# Reviewing nanobody mutations against a Granulicella ECF sigma factor

The target is an RNA polymerase sigma-70 factor of the ECF subfamily from Granulicella, possibly represented here by only part of the protein. Sigma factors direct bacterial RNA polymerase to promoters. The site considered is a mostly helical surface in the N-terminal part of the chain, with some neighboring strand and loop residues.

Target sequence: MNRLKEPIVYQAHSNDPPGSSDRGIRRDAAFSLLVHRQTQFLYRIALSLVRNPQDAEDVVQETLLKLFRGEAWLQMENERAFLARAVWRVGLNHLARSGAKAMRHAEDVTVMNLAAPGDSPEDRAVDMSQRRLLHRLIDALPEDLRQPLLLSAVEGISSAEVGYTLDLPEGTVRTRIMRARNELKRRFAAGTQGSSEVRR

The binder is a nanobody (VHH), starting from this sequence: EVQLVESGGGLVQPGGSLRLSCTTSTSLSSLLYIGWYRQAPGKQRELVASIPLRVLIVYADSMKGRFTISRDNARNTVFLEMNNLTTEDTAVYYCNAGLFSAGSGDYQYWGQGTQVTVSS

Modelled complex:
């Protein structure tokens, strides 16, 4: 009686709540479409934070599963901003679970990511060394500068979206991004001056 | 790059059943989602069923109780069991899958489609 006349989508072998509603069915379909259109954006955000492709995939999957179980995503006013905050929070929790590894991992990930054949060995070696320096300098930033900076580097993200993600006023975000960029430029120049003296 | 090959479509009478298969060129566990869409003549493509996030199962409203999606990881194959078919189920059925792509924007793939026709 119940299953033949109801256009309900759940498989019959779950412990679903009594009488899945039309709202629940439309909810699940809307969620599937959300996954289809937003996965790449979420992955880029996760990757900017965790810097490891496999970890970024796990962060995205965990984020989307958490959203599916809850209902807060049904009330999104700005989908991109909401999802950016969600994936960012999961990413931070992921890093906290691996705190000691995170410090060593940044150097290990840089070395692993640079092991690719291709161009001149000298050019790759210099590029790898500068990338490692940049990553170390970013990791050394205070968190209140580092997080806005990392988010701001994601393609197409606005200062307002960064502010929503971090629960900060947009003006504060702009100031922190500017300060983070200036600090990195200063420290990166000092670091490359030590290694680029031979070049001149 | 993922290749998707559908099979199992055909002609069936109302009340009948069909089983569609979608075989992938990559492990199902490497996919963020895989599932089925359909498009009837003159209509927009619509979700039928999917397996998002590797562990969830989602059906469109109209598929309740009649359709079952399942998978065989060893054969890299996803199935759609369709029962109690009506003429309203006549459409081209497409397999669709997506990846965690950060690159050129190619993050989802479609099969060529398989025709399902429900007719007396």
């Amino acid at each position: 009686m119940n299953r033949l006349k109801e256009p309900i989508v759940y498989q019959a072998h779950s412990n679903d709540p009594p009488g899945s509603s039309d709202r629940g069915i439309r909810r699940d379909a809307a969620f599937s479409l959300l996954v289809h259109r937003q996965t790449q954006f979420l992955y880029r955000i996760a990757l900017s934070l965790v810097r490891n492709p496999q970890d970024a995939e796990d962060v995205v999957q965990e984020t989307l599963l958490k959203l599916f179980r809850g209902e807060a995503w049904l009330q999104m006013e700005n989908e991109r901003a909401f999802l950016a905050r969600a994936v960012w929070r999961v990413g931070l929790n992921h890093l906290a679970r691996s705190g000691a590894k995170a410090m060593r991992h940044a150097e290990d990930v840089t070395v692993m990511n640079l092991a690719a054949p291709g161009d001149s060995p000298e050019d790759r070696a210099v590029d790898m060394s500068q990338r490692r320096l940049l990553h170390r300098l970013i990791d050394a930033l205070p968190e209140d500068l580092r997080q806005p900076l990392l988010l701001s580097a994601v393609e197409g993200i606005s200062s307002a979206e960064v502010g929503y993600t971090l629960d900060l006023p947009e003006g504060t975000v702009r100031t922190r991004i500017m300060r983070a960029r200036n600090e990195l430029k200063r420290r990166f120049a000092a670091g490359t001056q030590g290694s680029s003296e031979v070049r001149r | 790059e993922v290749q998707l090959v559908e099979s199992g479509g055909g002609l069936v009478q109302p009340g009948g059943s069909l089983r569609l298969s979608c075989t992938t060129s990559t492990s199902l566990s490497s996919l963020l989602y895989i599932g089925w869409y359909r498009q009837a003549p003159g209509k927009q493509r619509e979700l039928v069923a999917s397996i998002p996030l590797r562990v969830l199962i989602v059906y469109a409203d109209s598929m309740k109780g009649r359709f079952t999606i399942s998978r065989d990881n060893a054969r890299n194959t996803v199935f759609l069991e369709m029962n109690n078919l009506t003429t309203e189920d006549t459409a081209v059925y497409y397999c669709n899958a997506g990846l965690f792509s950060a690159g050129s924007g190619d993050y989802q793939y479609w099969g060529q489609g398989t025709q399902v026709t429900v007719s007396s």

Residues are numbered sequentially along each chain, without an antibody numbering scheme, and all mutations are in the binder. Every structure and every change in binding described here is a computational prediction, with no measurement behind it.

## R54F/F100P

This mutant replaces Arg54 in CDR2 with phenylalanine and Phe100 in CDR3 with proline. The starting design has no reliable placement on the target, so neither original residue has known partners.

The R54F/F100P mutant should bind less tightly than the starting design, which remains the best design so far. Its placement is also uncertain, leaving no contacts to explain the loss.

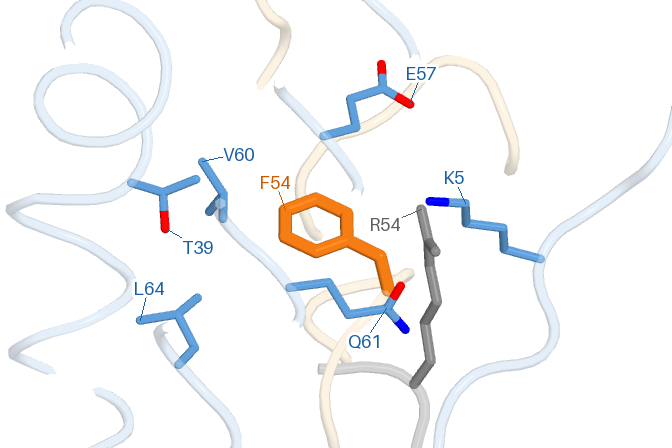
Close-up of R54F near target Glu57, Val60 and Gln61, with the old side chain in gray, the new one in orange and target residues in blue. The close-ups each come from a single predicted structure, whose polar contacts are dashed; the text follows the consensus of the predictions, so the two can differ.

## L53H/Y59F

Both mutations fall in CDR2, where Leu53 becomes a more polar histidine and Tyr59 loses its hydroxyl. Neither has an established contact beforehand.

When L53H/Y59F is modeled, the complex is destabilized, and the pair is dropped. The binder still finds no dependable orientation, so the cause is unclear.

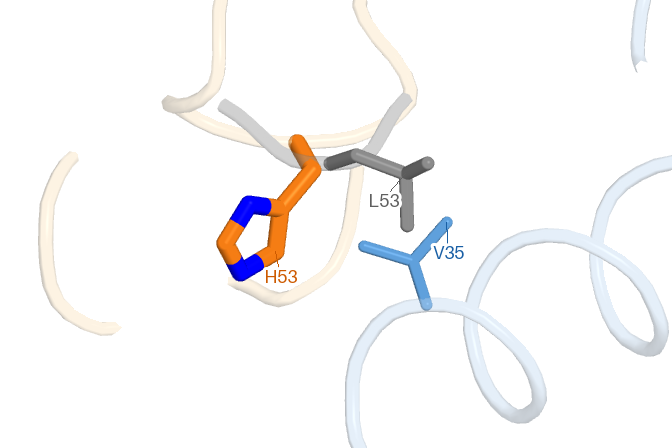
L53H beside target Val35, with the old binder laid onto the new pose.

## R54T/L99I

Arg54 in CDR2 becomes a small, neutral threonine, and Leu99 in CDR3 becomes its beta-branched isomer. Their original partners are undefined.

With R54T/L99I in place, the binder is predicted to underperform the starting design, and its position stays unresolved. Both mutants lacking Arg54 fare worse, but each carries a second mutation that could be responsible.

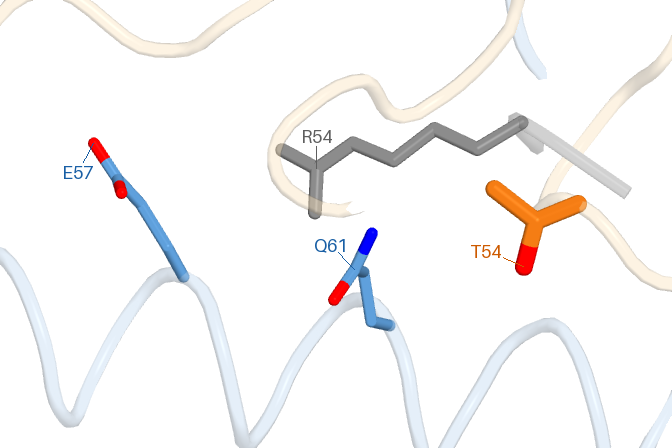
R54T near target Glu57 and Gln61.

## L53V/L56S

This mutant shrinks the CDR2 residues Leu53 and Leu56, again with no settled contacts to start from.

Introducing L53V/L56S lowers the predicted affinity, so the starting design stays. Less hydrophobic surface on the loop is a possible reason, but there is no trustworthy complex to check it against.

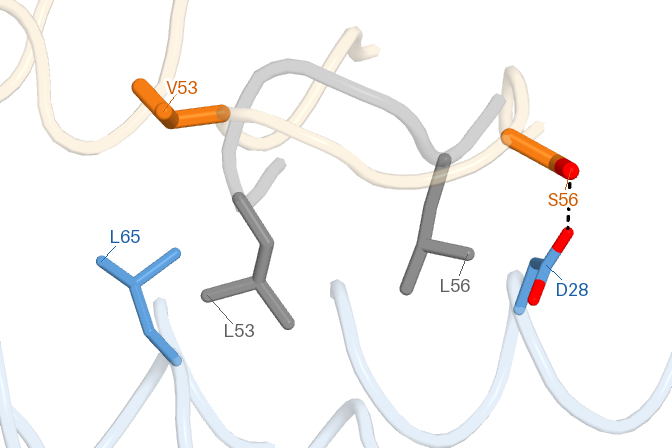
L53V and L56S with target Asp28 and Leu65, the old binder laid onto the new pose.

## L32A

Leu32 in CDR1, whose partners are likewise unknown, is cut back to alanine.

The L32A mutant should bind far more tightly than the starting design, and it becomes the best design so far. The binder now takes a well-defined position, although Ala32 only grazes target Thr39 and Gln61. Such light contact suggests that the gain comes from removing bulk: leucine may have obstructed the approach or held the neighboring loops in an unsuitable shape.

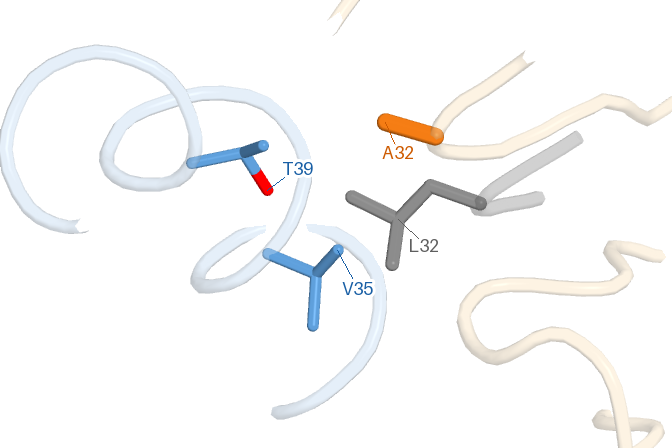
L32A next to target Val35 and Thr39.

## F100R

Phe100 in CDR3 lies against target Thr39, Tyr43, Glu57, Val60 and Gln61. This mutation exchanges its ring for a flexible, positively charged arginine.

When F100R is modeled, the complex is strongly destabilized, and the mutation is discarded. The binder loses its defined placement. Although target Glu57 offers an opposite charge, this spot probably needs a broad nonpolar group to cover the surrounding side chains.

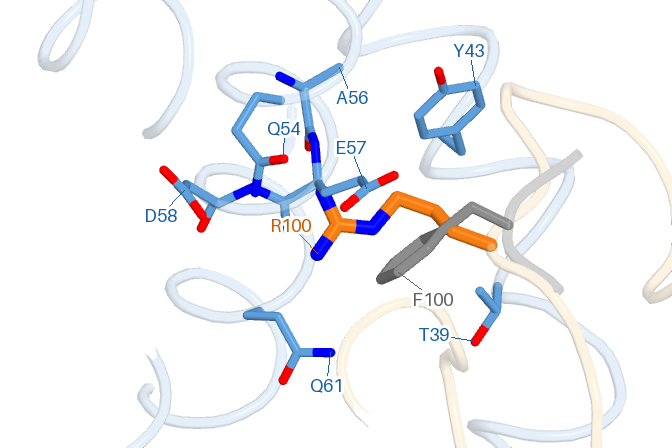
F100R among target Thr39, Tyr43, Glu57 and Gln61, with the mutant laid onto the earlier design's pose.

## V58P/Y107R

Val58 in CDR2 rests on target Asp28, and Tyr107 in CDR3 rests on target Gln40. They become proline and arginine, respectively.

With V58P/Y107R in place, the binder is predicted to fall far short of the best design so far, which is retained. No reliable complex emerges. Proline may distort the backbone at the end of CDR2, or the new charge may be poorly tolerated; the pair cannot separate these effects.

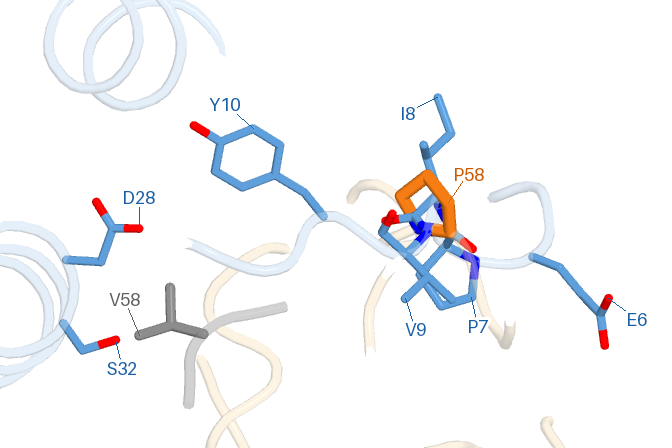
V58P with target Asp28, Ser32 and the Glu6 to Tyr10 segment, the mutant laid onto the earlier design's pose.

## Y33N/P52H

Tyr33 in CDR1 contacts target His36, while Pro52 in CDR2 sits against target Ser32 and Val35. Both are replaced with polar residues.

Introducing Y33N/P52H sharply lowers the predicted affinity, and neither mutation is kept. The binder shifts, and Asn33 only brushes target His36. His52 touches and hydrogen-bonds to target Ser32 but no longer contacts Val35, while binder Arg54 gains a hydrogen bond to target Gln61. The new bonds apparently cannot make up for the lost close fit along this helix.

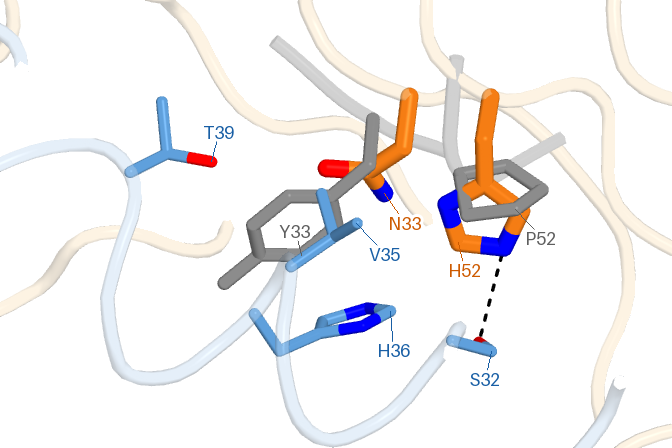
P52H and Y33N facing target Ser32, Val35, His36 and Thr39.

## G98V/S101R

In CDR3, Gly98 has no consistent target contact and Ser101 touches target Tyr43. Both receive larger side chains.

The G98V/S101R mutant should bind more tightly than the best design so far, and it takes over that role. Val98 meets target His36, while Arg101 lies along target Tyr43, Pro53 and Glu57 and forms a salt bridge with the glutamate. Binder Ala32, Phe100's neighbor across the loops, now settles against target Thr39, and binder Tyr33 and Leu53 gain contact with target Ser32 and Val35, respectively. Phe100 gives up target Tyr43. Filling empty space and pairing charges could both help, though neither mutation is tested alone.

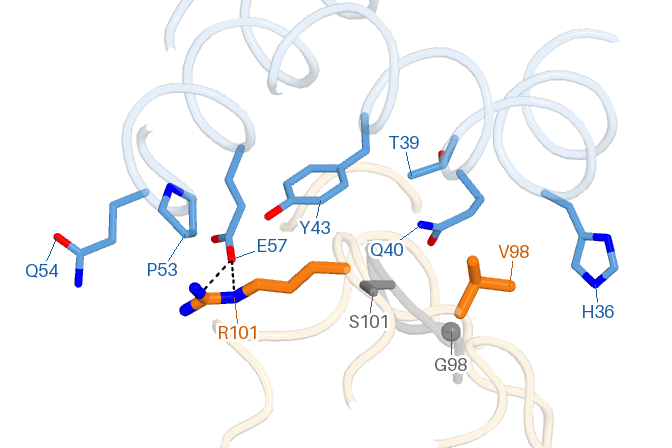
S101R and G98V with target His36, Tyr43, Pro53 and Glu57.

## Y33F/L99P

Tyr33 in CDR1 now contacts target Ser32 and His36, whereas Leu99 in CDR3 only skims target Thr39 and Gln40. The mutant removes the tyrosine hydroxyl and puts proline in the loop.

When Y33F/L99P is modeled, the complex is stabilized, making this the best design so far. Phe33 keeps the same partners, and the Pro99 backbone hydrogen-bonds to target Gln40. The binder shifts: Val98 and Ala102 reach target Gln40, and the Gly105 backbone bonds to target Arg44. Binder Tyr37 loses target Leu33, and Tyr107 no longer rests against Gln40. Proline may hold CDR3 in a suitable shape, but Y33F could also contribute.

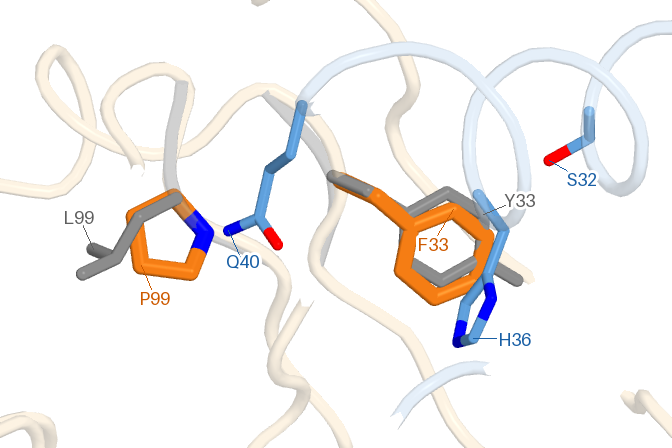
Y33F and L99P near target Ser32, His36 and Gln40, with the old binder laid onto the new pose.

## V58I

Val58 in CDR2 now touches target Asp28, Ala29 and Ser32. Isoleucine lengthens it by one carbon.

With V58I in place, the binder is predicted to roughly match the best design so far, so valine stays. Ile58 keeps target Asp28 and Ser32 but loses Ala29, suggesting that the extra carbon finds nothing useful to fill.

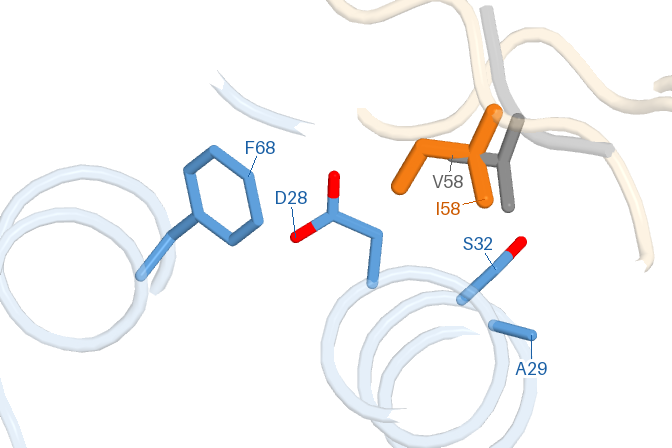
V58I beside target Asp28, Ala29 and Ser32.

## V58I/V98T

The same CDR2 mutation is paired with a threonine at Val98, which contacts target Ile8, His36 and Gln40 from CDR3.

Introducing V58I/V98T lowers the predicted affinity, and the pair is dropped. Ile58 touches only target Asp28. Thr98 hydrogen-bonds to target His36 and retains Gln40 but loses Ile8. Binder Arg54 gains a salt bridge to target Asp58, while binder Leu47, Pro52 and Lys64 lose contacts. Since V58I alone is about neutral, V98T is the likelier cause, perhaps because a methyl suits this spot better than a hydroxyl.

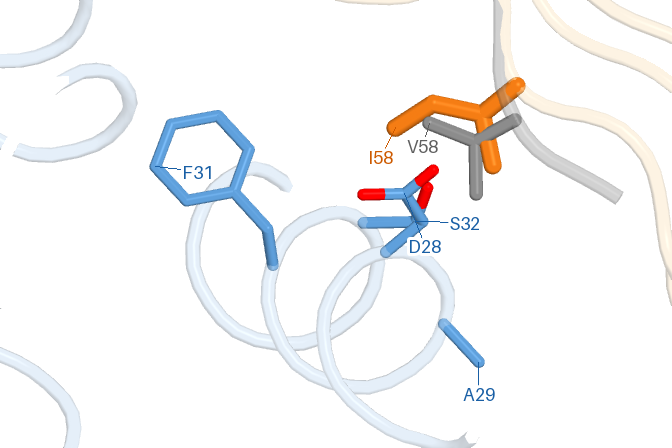
V58I with target Asp28, Ala29, Phe31 and Ser32.

## L53F/N96Y

Leu53 in CDR2 nestles among target Phe31, Val35, Leu64 and Leu65, with its backbone bonded to Gln61. Asn96 in CDR3 hydrogen-bonds to target His36. Both become aromatic.

The L53F/N96Y mutant should bind far less tightly than the best design so far, and it is set aside. The complex is no longer well defined. Either ring could crowd an already occupied site, and tyrosine may also break the bond to target His36.

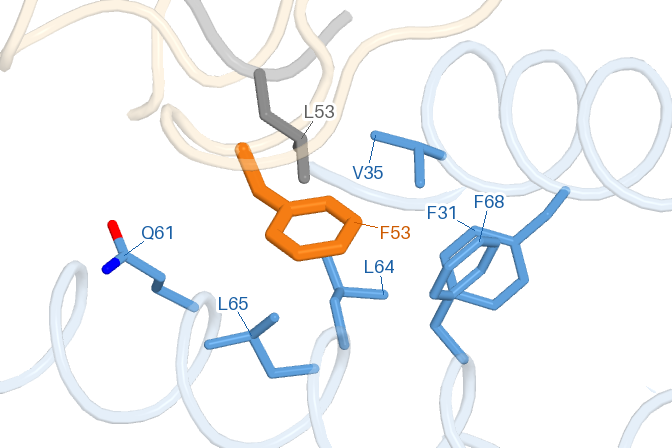
L53F among target Phe31, Val35, Leu64 and Leu65.

## F33V/Q108D

Phe33 in CDR1 contacts target Ser32 and His36. Gln108 in CDR3 touches target Glu6, Ile8 and His36 and hydrogen-bonds to the histidine. Both are shortened, and position 108 gains a negative charge.

When F33V/Q108D is modeled, the stability of the complex is essentially unchanged, and the mutations are not adopted. Val33 contacts target Val35 and His36, while Asp108 keeps the His36 bond and trades Glu6 and Ile8 for Lys5. Small contact changes elsewhere may balance out. Position 33 evidently need not be aromatic, at least in this combination.

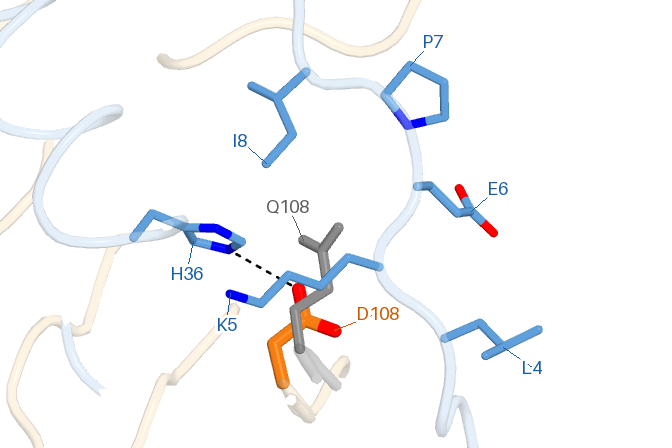
Q108D near target Lys5, Glu6, Ile8 and His36.

## Y107N/Y109F

Tyr107 and Tyr109 in CDR3 both lean on target Lys5, and the Tyr107 backbone bonds to target Gln40. They become asparagine and phenylalanine.

With Y107N/Y109F in place, the binder is predicted to perform about as well as the best design so far, which stands. Both Lys5 contacts disappear, but Asn107 preserves the backbone bond. The two tyrosine side chains therefore seem to contribute little.

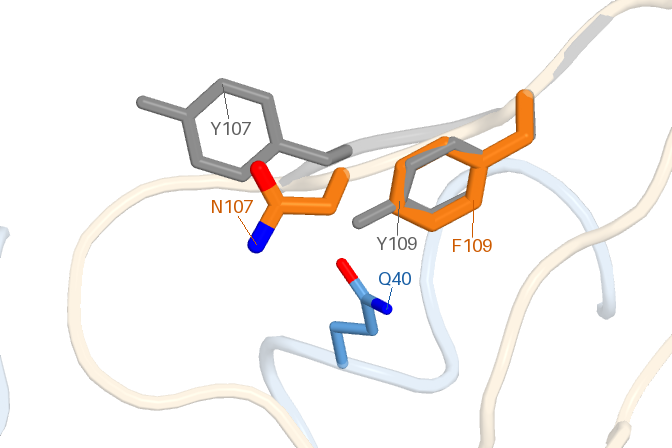
Y107N and Y109F with target Gln40, the old binder laid onto the new pose.

## The resulting design

The best design overall carries L32A/Y33F/G98V/L99P/S101R. It has a well-defined modeled interface and is predicted to bind far more tightly than the starting design.

Final sequence: EVQLVESGGGLVQPGGSLRLSCTTSTSLSSLAFIGWYRQAPGKQRELVASIPLRVLIVYADSMKGRFTISRDNARNTVFLEMNNLTTEDTAVYYCNAVPFRAGSGDYQYWGQGTQVTVSS

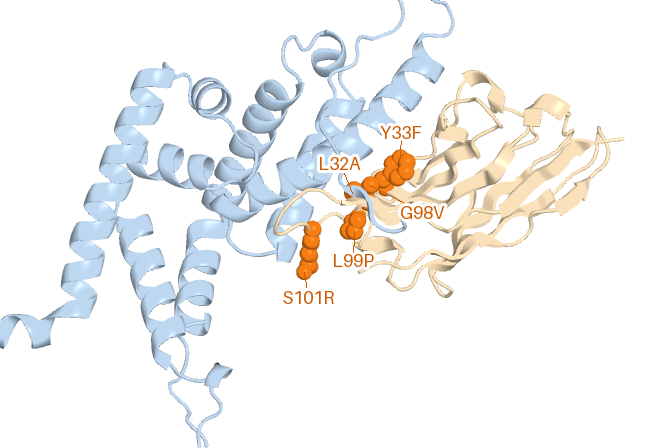
The whole final complex, with the target in pale blue, the binder in pale orange and side chains that differ from the start as orange spheres.

## What this target wants from a binder

The predictions favor a small side chain at binder position 32 and phenylalanine at 100, where it covers target Thr39, Glu57, Val60 and Gln61. These are the clearest preferences, since each rests on a single mutation.

In CDR2, the modeled interface relies on compact nonpolar residues. Pro52 and Val58 fit against the helix bearing target Ser32, while Leu53, Val55 and Leu56 cover the hydrophobic patch formed by target Phe31, Val35, Leu64, Leu65 and Phe68. In CDR3, the predictions favor valine at 98 and proline at 99, near target His36 and Gln40, although both arrived in paired mutations. A nonpolar residue at 33 also suits target His36.

Polar partners complete the modeled interface. Binder Arg54 and Arg101 pair with target Glu57, Asp106 with target Arg44, and framework Asp61 with target Arg26. Binder Asn96 and Gln108 hydrogen-bond to target His36, and the CDR3 backbone bonds to target Gln40 and Arg44. Positions 107 to 109 appear to tolerate some variation.

The predictions argue against leucine at 32 and arginine at 100. With less certainty, they also disfavor resizing Leu53, enlarging Asn96, placing proline at 58, or exchanging nonpolar contacts at 33, 52 and 98 for polar ones, even when a new hydrogen bond results.